Researcher: The target is a CinA C-terminal domain-containing protein, and the binder is a nanobody. Where do they meet?

Target: MKKLERLIGKSLREQGLKLALAESCTGGLLSSMITDVAGSSDYFLGSVVAYDNGVKQTELGVKATTLKKYGAVSKETVLEMARGVRKRLQADISAAITGIAGPGGGSHEKPVGLVFIAVSKGRTTEVQRFVFKGGRKSIKKQSAEAALSMLAEALGIKS

Starting binder: EVQLVESGGGLVQPGGSLRLSCAASGFFFEFSLMSWVRQAPGKGLEWVATISSQGDQTDYVDSVKGRFTISRDNAKKSLYLQMNSLRAEDTAVYYCAKTRIIDDDEPEYYRGQGTLVTVSS

Predicted structure:
């Protein structure tokens, strides 16, 4: 059931807020979950699926130095992705996800399942780090669900 | 609403051990960064330990490293602090805290009512 997505949509509509998303490892899954709610065009402006580092730079304004120093999967990068998509789409609130869905691409320092999620609203941006377990599809789903929970909390929705 | 209920405090002699527990409800525990913070009599709040939402990373204030272990059980929505080799300076009210990192800077804590740990001869 899509209870949380519906509550987020209701809250955005009630508060008069517009939402934008930046996705990488989730490939659009979070955007799809948001748009599964009928009437989401009232509050959802759109998203950028910034899978390549060049796209993160050109479309979201992620700094080349951030990517070089911290990599695409980092708290520094996801913070800039969230602020970037919010600015580019002129949204009131944004969420951003970057991570390693696997089965490859991990390292000792950045294991498969490492995901950073940011939510930007008002003058602040919250960032969280996760290491999700499971296969590629499961990691993507857990990432999208974690982003929904962070959005819900930023909107004042109680579990 | 967010509810955090700490337990397991008590009176213990120096060198002793205690295990604190925290039962969490009313929020997405499995996606939340969690901490223990403490307040000694007449003092401010001191951060003790933090554990990531999936339990894969932990961090401790230097004064407790090697003696305290933070852990969590997401299925039971519970947070724990194993305290070994207790010292008089560990005497404090200990709080379980839901923790948020804002602007990659300072943590914000939402804490329970606490449980008293007294370390005394």
């Amino acid at each position: 059931m899509k209870k949380l997505e519906r509550l987020i949509g209701k809250s955005l509509r009630e508060q008069g807020l517009k939402l934008a998303l930046a996705e990488s490892c989730t490939g659009g899954l979070l955007s799809s979950m948001i748009t599964d709610v009928a009437g989401s065009s009232d509050y959802f402006l759109g998203s950028v699926v910034a899978y390549d580092n060049g796209v993160k730079q050109t479309e979201l304004g992620v700094k080349a130095t951030t990517l070089k120093k911290y990599g695409a999967v980092s708290k520094e990068t996801v913070l800039e992705m969230a602020r970037g998509v919010r600015k580019r789409l002129q949204a009131d609130i944004s969420a951003a996800i970057t991570g390693i869905a696997g089965p490859g691409g991990g390292s000792h320092e950045k294991p498969v399942g490492l995901v950073f999620i940011a939510v930007s609203k008002g003058r602040t941006t919250e960032v969280q780090r996760f290491v999700f377990k499971g296969g590629r599809k499961s990691i993507k789903k857990q990432s999208a669900e974690a982003a929904l929970s962070m959005l819900a909390e930023a909107l004042g929705i109680k579990s | 609403e967010v509810q955090l209920v700490e337990s397991g405090g008590g009176l213990v002699q120096p060198g002793g051990s205690l295990r604190l527990s925290c039962a969490a409800s009313g929020f997405f525990f499995e996606f939340s960064l969690m901490s223990w913070v403490r307040q000694a009599p007449g003092k401010g709040l001191e951060w003790v330990a933090t554990i990531s939402s999936q339990g894969d990373q932990t961090d401790y204030v230097d004064s407790v490293k090697g003696r305290f272990t933070i852990s969590r059980d997401n299925a039971k929505k519970s947070l724990y602090l194993q305290m070994n080799s207790l010292r008089a300076e560990d005497t404090a009210v200990y709080y379980c805290a839901k923790t948020r990192i804002i602007d990659d800077d300072e943590p914000e804590y939402y804490r329970g009512q606490g449980t008293l740990v007294t370390v005394s001869s």

Modeller: Along a stretch of target strand, its neighbouring helices and the chain's tail. All structures and binding effects here are computed, with none measured in a laboratory. Numbering is sequential along each chain, following no antibody scheme.

Researcher: Does methionine in place of the binder's Ile102 reduce binding?

Modeller: No, predicted binding holds. Either side chain at this CDR3 position rests against target Thr124 and Glu126, so they seem to do a similar hydrophobic job. Binder Asp103 gains packing against target Thr125 without evident benefit, and Ile102 stays.

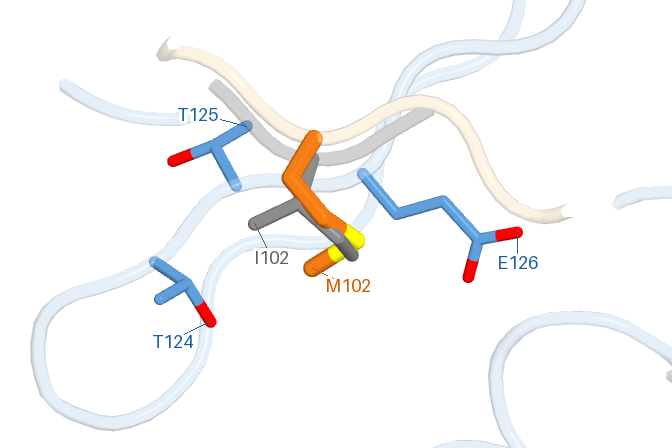
Methionine (new, orange) in place of Ile102 (old, gray), with target Thr124, Thr125 and Glu126 in blue. Here and below, any dashes link polar atoms that lie close in one sampled model; the text goes by what most predictions agree on, which may be fewer bonds.

Researcher: What's the binding outcome of glutamine in place of Arg100?

Modeller: A large predicted reduction. This CDR3 arginine lies against target Glu126 and forms a salt bridge with it. Neutral glutamine cannot pair charges, which probably explains the loss. The variant has no reliable placement, so its contacts are unknown.

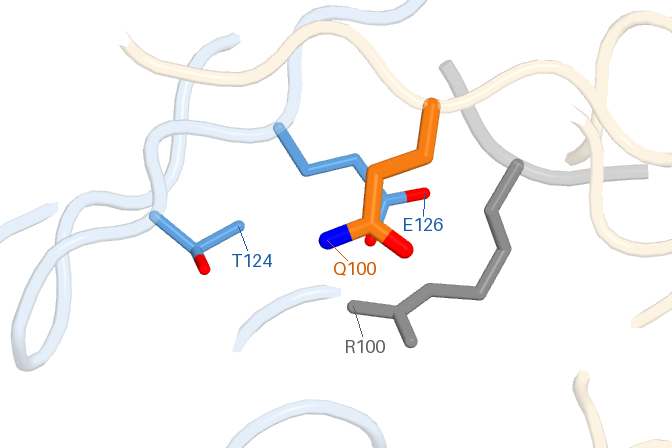
Glutamine in place of Arg100, with target Thr124 and Glu126.

Researcher: Do lysine in place of Ser32 and tryptophan in place of Ser53 reduce the binder's affinity?

Modeller: Yes, predicted affinity falls sharply. Ser32 in CDR1 grazes target Gln128 and Glu153, while Ser53 in CDR2 sits against target Phe130. Bulkier residues may crowd the interface, but the variant's pose is uncertain and neither can be blamed alone.

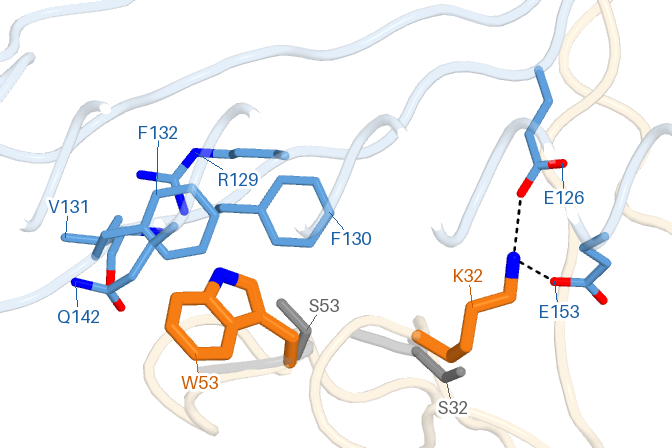
Tryptophan in place of Ser53 and lysine in place of Ser32, with target residues including Phe130 and Glu153.

Researcher: Rate valine in place of Phe31 as a modification to the binder.

Modeller: Most likely harmful, by the prediction. This CDR1 ring contacts target Phe130, Glu145, Ala146 and Ser149, spanning strand and helix, and its backbone hydrogen-bonds to target Gln128. No dependable pose emerges with valine, which is probably too short to fill that space.

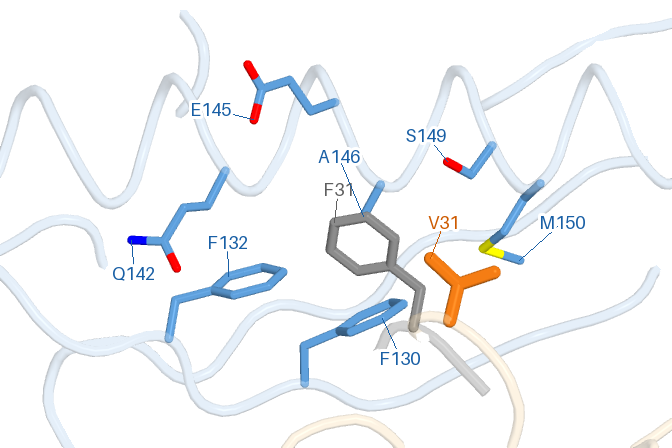
Valine in place of Phe31, with target residues including Phe130, Ala146 and Ser149.

Researcher: Indicate whether leucine in place of Phe27, with tyrosine in place of Asp103, raises, lowers or preserves binding.

Modeller: The pair raises predicted binding greatly. Leu27 in CDR1 keeps the backbone hydrogen bond to target Ser159. Tyr103 gives up a salt bridge to target Arg83 and one hydrogen bond to target Thr125, but retains the backbone pairing there and meets target Leu79. That hydrophobic contact may help, though this round cannot apportion credit. Both enter the best design so far.

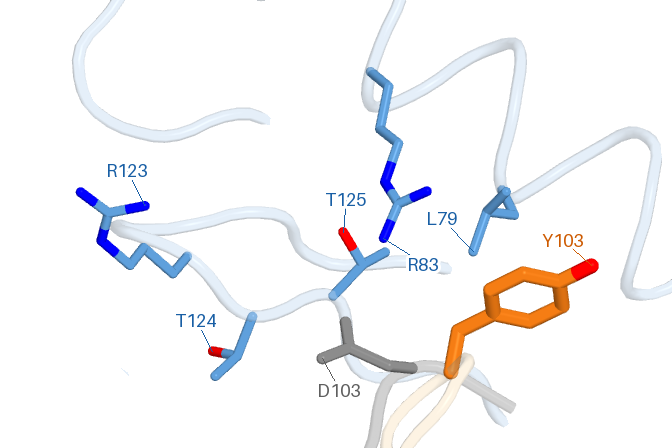
Tyrosine in place of Asp103, with target residues including Leu79, Arg83 and Thr125.

Researcher: Is a variant with threonine in place of Phe28, serine in place of Gln54 and proline in place of Tyr103 worse than the best design so far?

Modeller: Yes, it is predicted to be far worse, with no clear pose. Phe28 in CDR1 nestles among target Leu4, Ser149, Ala152, Glu153, Lys158 and Ser159, a patch threonine could hardly cover. Proline lacks the amide hydrogen and could disrupt backbone pairing with target Thr125. Gln54 only brushes target Val131, though its share is unknown.

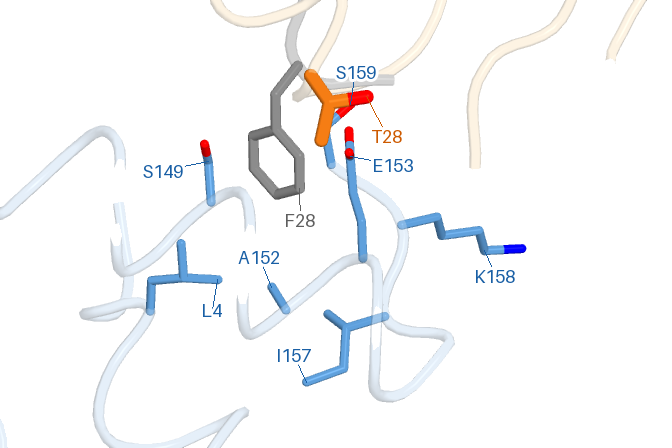
Threonine in place of Phe28, overlaid on the earlier design's pose, with target residues including Leu4, Ala152 and Glu153.

Researcher: Do arginine in place of Gln57, aspartate in place of Tyr103 and leucine in place of Asp104 reduce binding?

Modeller: Yes, modelled binding drops steeply. Gln57 in CDR2 hydrogen-bonds to target Arg129, Tyr103 touches target Leu79, and Asp104 has no steady partner. Without a trustworthy structure for the variant, the cause stays unresolved.

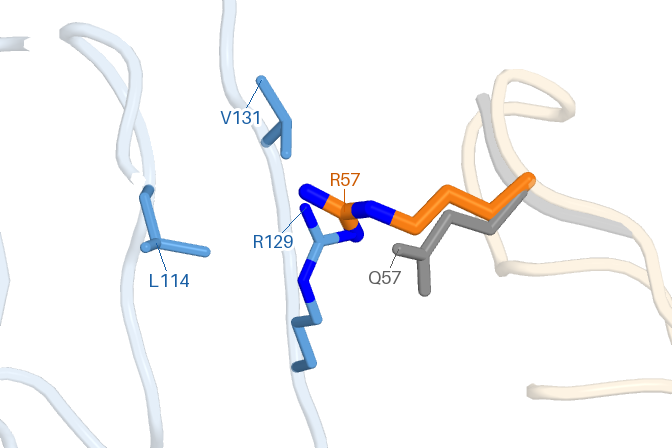
Arginine in place of Gln57, overlaid on the earlier design's pose, with target Leu114, Arg129 and Val131.

Researcher: What's the outcome of phenylalanine in place of Leu27 plus tyrosine in place of Phe31?

Modeller: A large reduction in predicted binding, and an uncertain pose. Leu27 bonds to target Ser159 through its backbone, while Phe31 now also reaches target Phe132. Tyrosine's hydroxyl may be hard to bury there, but the reversal at binder position 27 could also contribute.

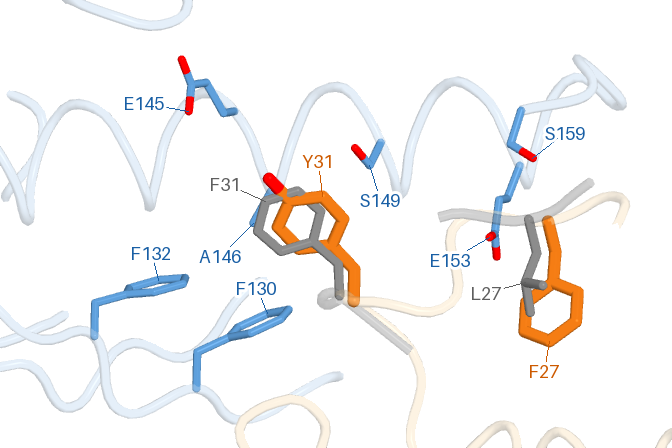
Tyrosine in place of Phe31 and phenylalanine in place of Leu27, with target residues including Phe130, Phe132 and Ser159.

Researcher: Does tryptophan in place of Gln54 reduce the binder's affinity?

Modeller: Yes, computed affinity is much lower. This CDR2 glutamine only skims target Val131, so lost contacts explain little. The large ring may not fit, though the variant cannot be placed reliably.

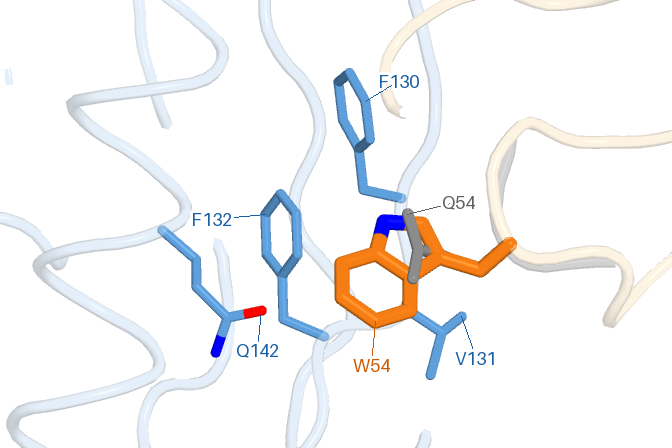
Tryptophan in place of Gln54, with target residues including Val131 and Phe132.

Researcher: How would you rate leucine in place of the same Gln54?

Modeller: Very harmful to predicted binding, again without a settled pose. Leucine is near glutamine's size, so bulk alone seems insufficient. Both hydrophobic replacements lose, suggesting that this position prefers a polar side chain.

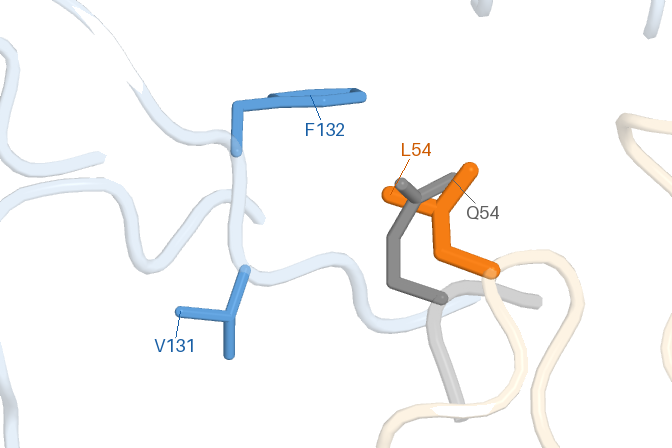
Leucine in place of Gln54, with target Val131 and Phe132.

Researcher: Do glutamate in place of Phe31, glutamine in place of Asp56 and threonine in place of Ile102 raise, lower or preserve binding?

Modeller: They lower predicted binding severely and leave the new contacts unclear. Glutamate would bring a negative charge into the ring's site near target Glu145. Gln56 cannot keep aspartate's salt bridge to target Arg129, and Thr102 offers less surface to target Thr124 and Glu126. Any of these could matter.

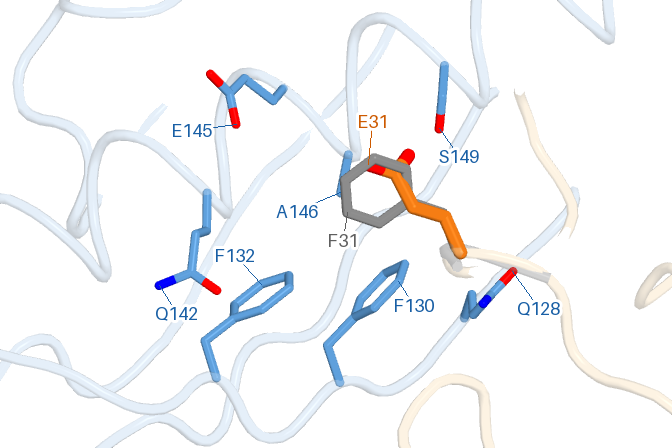
Glutamate in place of Phe31, overlaid on the earlier design's pose, with target residues including Phe130, Phe132 and Glu145.

Researcher: Is the variant with serine in place of Gly55 worse at binding than the best design so far?

Modeller: No, it is predicted to be better, and Ser55 is carried forward. Neither residue touches the target steadily, so contacts don't explain the gain. Serine might restrain CDR2 in a useful shape.

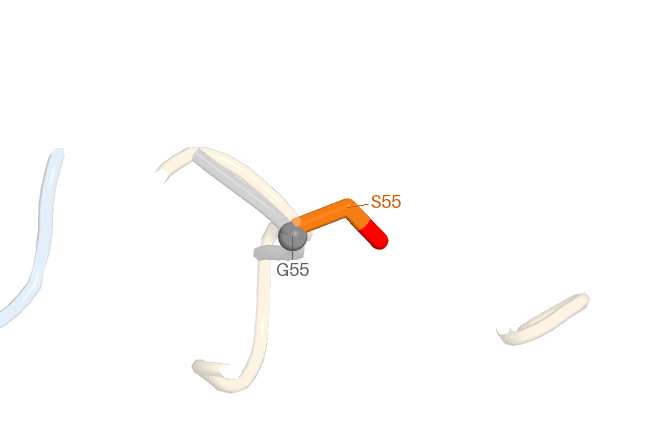
Serine in place of Gly55, with no target residue close enough to draw.

Researcher: Do alanine in place of Ser53, aspartate in place of Tyr103 and arginine in place of Glu106 reduce binding?

Modeller: No, predicted binding increases, and all three are kept. Ala53 still rests on target Phe130, which may suit its nonpolar methyl. Asp103 trades tyrosine's packing against target Leu79 and Arg83 for the Arg83 salt bridge and a second hydrogen bond to target Thr125. Arg106 in CDR3 grazes target Thr124, whereas glutamate had no steady contact, and binder Asp105 gains a salt bridge to target Lys75. The credit belongs to the combination.

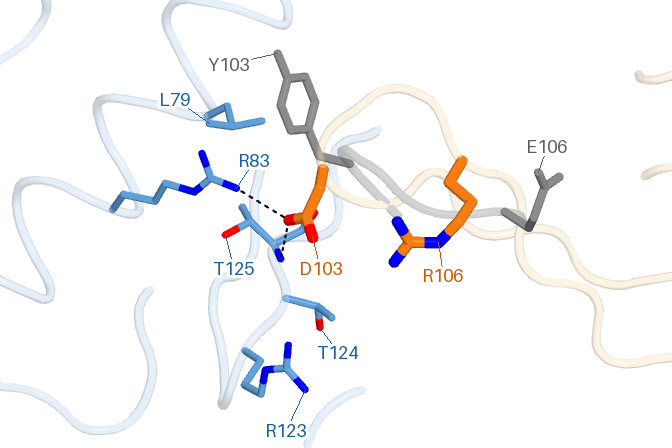
Aspartate in place of Tyr103 and arginine in place of Glu106, with target residues including Arg83, Thr124 and Thr125.

Researcher: What's the outcome of tyrosine in place of Gly26, histidine in place of Phe31 and tyrosine in place of Ile101?

Modeller: A large reduction in expected binding, with no convincing pose. Gly26 and Ile101 pair backbones with target Ser159 and Val127 respectively, and tyrosines might distort that geometry. Histidine is smaller and more polar than the ring it replaces. Their effects cannot be separated.

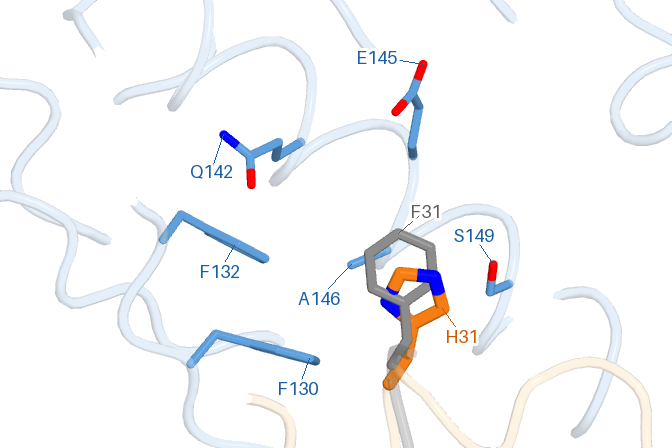
Histidine in place of Phe31, with target residues including Phe130, Phe132 and Glu145.

Researcher: Does leucine in place of Phe31, alone, reduce affinity?

Modeller: Yes, modelled affinity falls greatly, and the placement becomes doubtful. As with valine, hydrophobicity seems insufficient. The site between target Phe130, Phe132 and the helix probably needs a broad, flat ring.

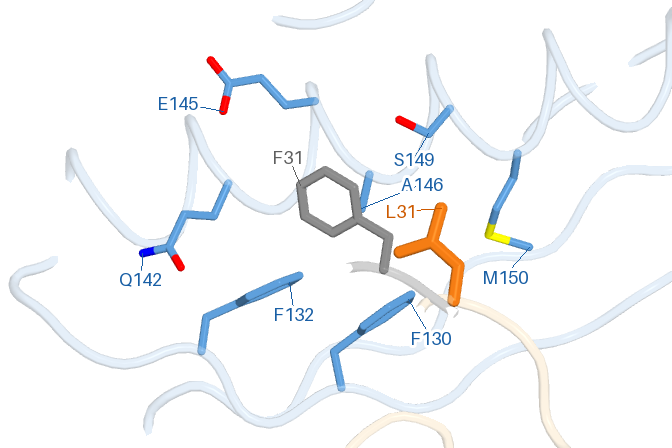
Leucine in place of Phe31, with target residues including Phe130, Phe132 and Ala146.

Researcher: Rate asparagine in place of Phe28, tyrosine in place of Leu33 and serine in place of Arg106.

Modeller: Most likely very harmful to binding, as computed. Leu33 and Arg106 make only glancing contact with target Gln128 and Thr124 respectively. Losing Phe28's broad packing is therefore my main suspicion, but it is not isolated and the new pose is unresolved.

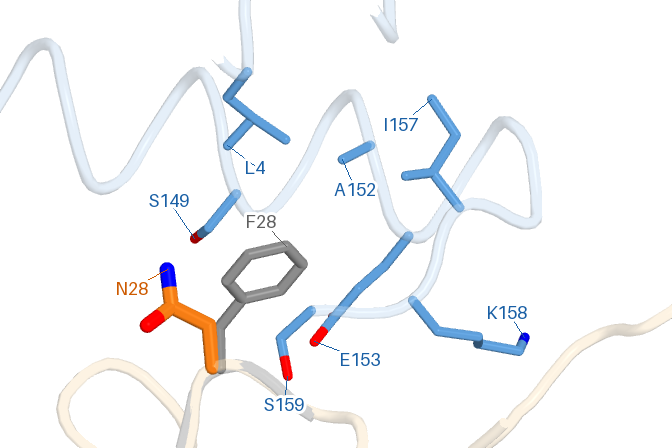
Asparagine in place of Phe28, overlaid on the earlier design's pose, with target residues including Leu4, Ala152 and Glu153.

Researcher: Indicate whether arginine in place of Gln57, by itself, raises, lowers or preserves binding.

Modeller: It raises predicted binding and is kept. The contacts don't explain why: a hydrogen bond to target Arg129 gives way to two positive charges close together. The same substitution appeared in a losing trio on an earlier design, so a group's result need not hold for each member.

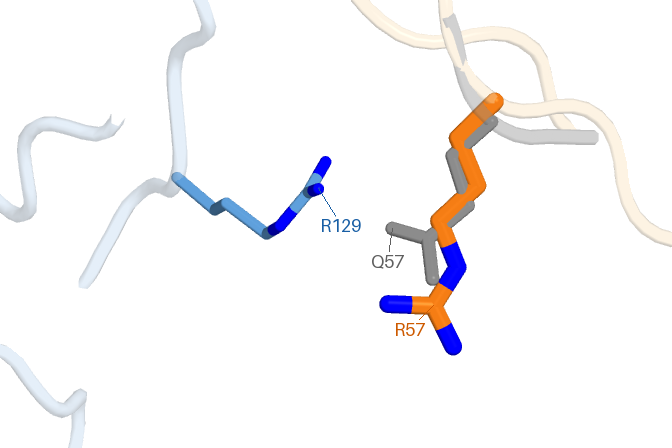
Arginine in place of Gln57, with target Arg129.

Researcher: Which design ranks best overall?

Modeller: That one, predicted to bind far better than the start, with a confidently modelled interface. It carries Leu27, Ala53, Ser55, Arg57 and Arg106, with Asp103 restored.

Final binder: EVQLVESGGGLVQPGGSLRLSCAASGLFFEFSLMSWVRQAPGKGLEWVATISAQSDRTDYVDSVKGRFTISRDNAKKSLYLQMNSLRAEDTAVYYCAKTRIIDDDRPEYYRGQGTLVTVSS

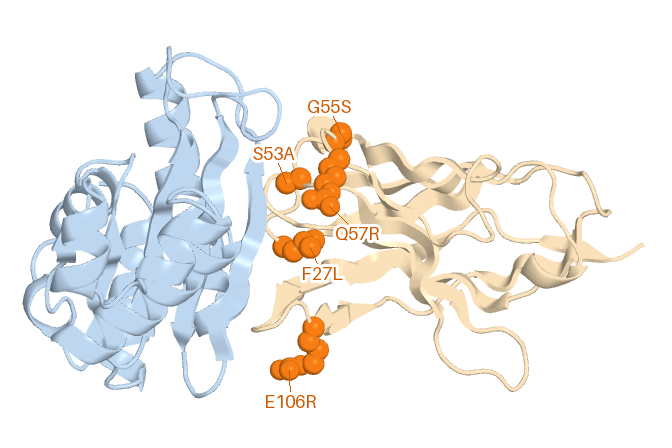
The final complex, with the target pale blue, the binder pale orange and side chains that differ from the start as orange spheres.

Researcher: What does this target want from a binder?

Modeller: The predictions favor phenylalanine at binder position 31 and, on less direct evidence, at 28. They favor CDR3 backbone pairing with target Thr125 and Val127, with isoleucine or methionine at binder position 102. Binder Arg100 should pair with target Glu126. Binder Asp56, Lys98, Asp103 and Asp105 add salt bridges to target Arg129, Glu153, Arg83 and Lys75 respectively, although tyrosine is also accommodated at binder position 103.

In CDR2, they favor a small residue at 53, glutamine at 54, serine at 55 and arginine at 57. They disfavor replacing the Phe31 ring, neutralizing Arg100, or putting bulky hydrophobic side chains at 54.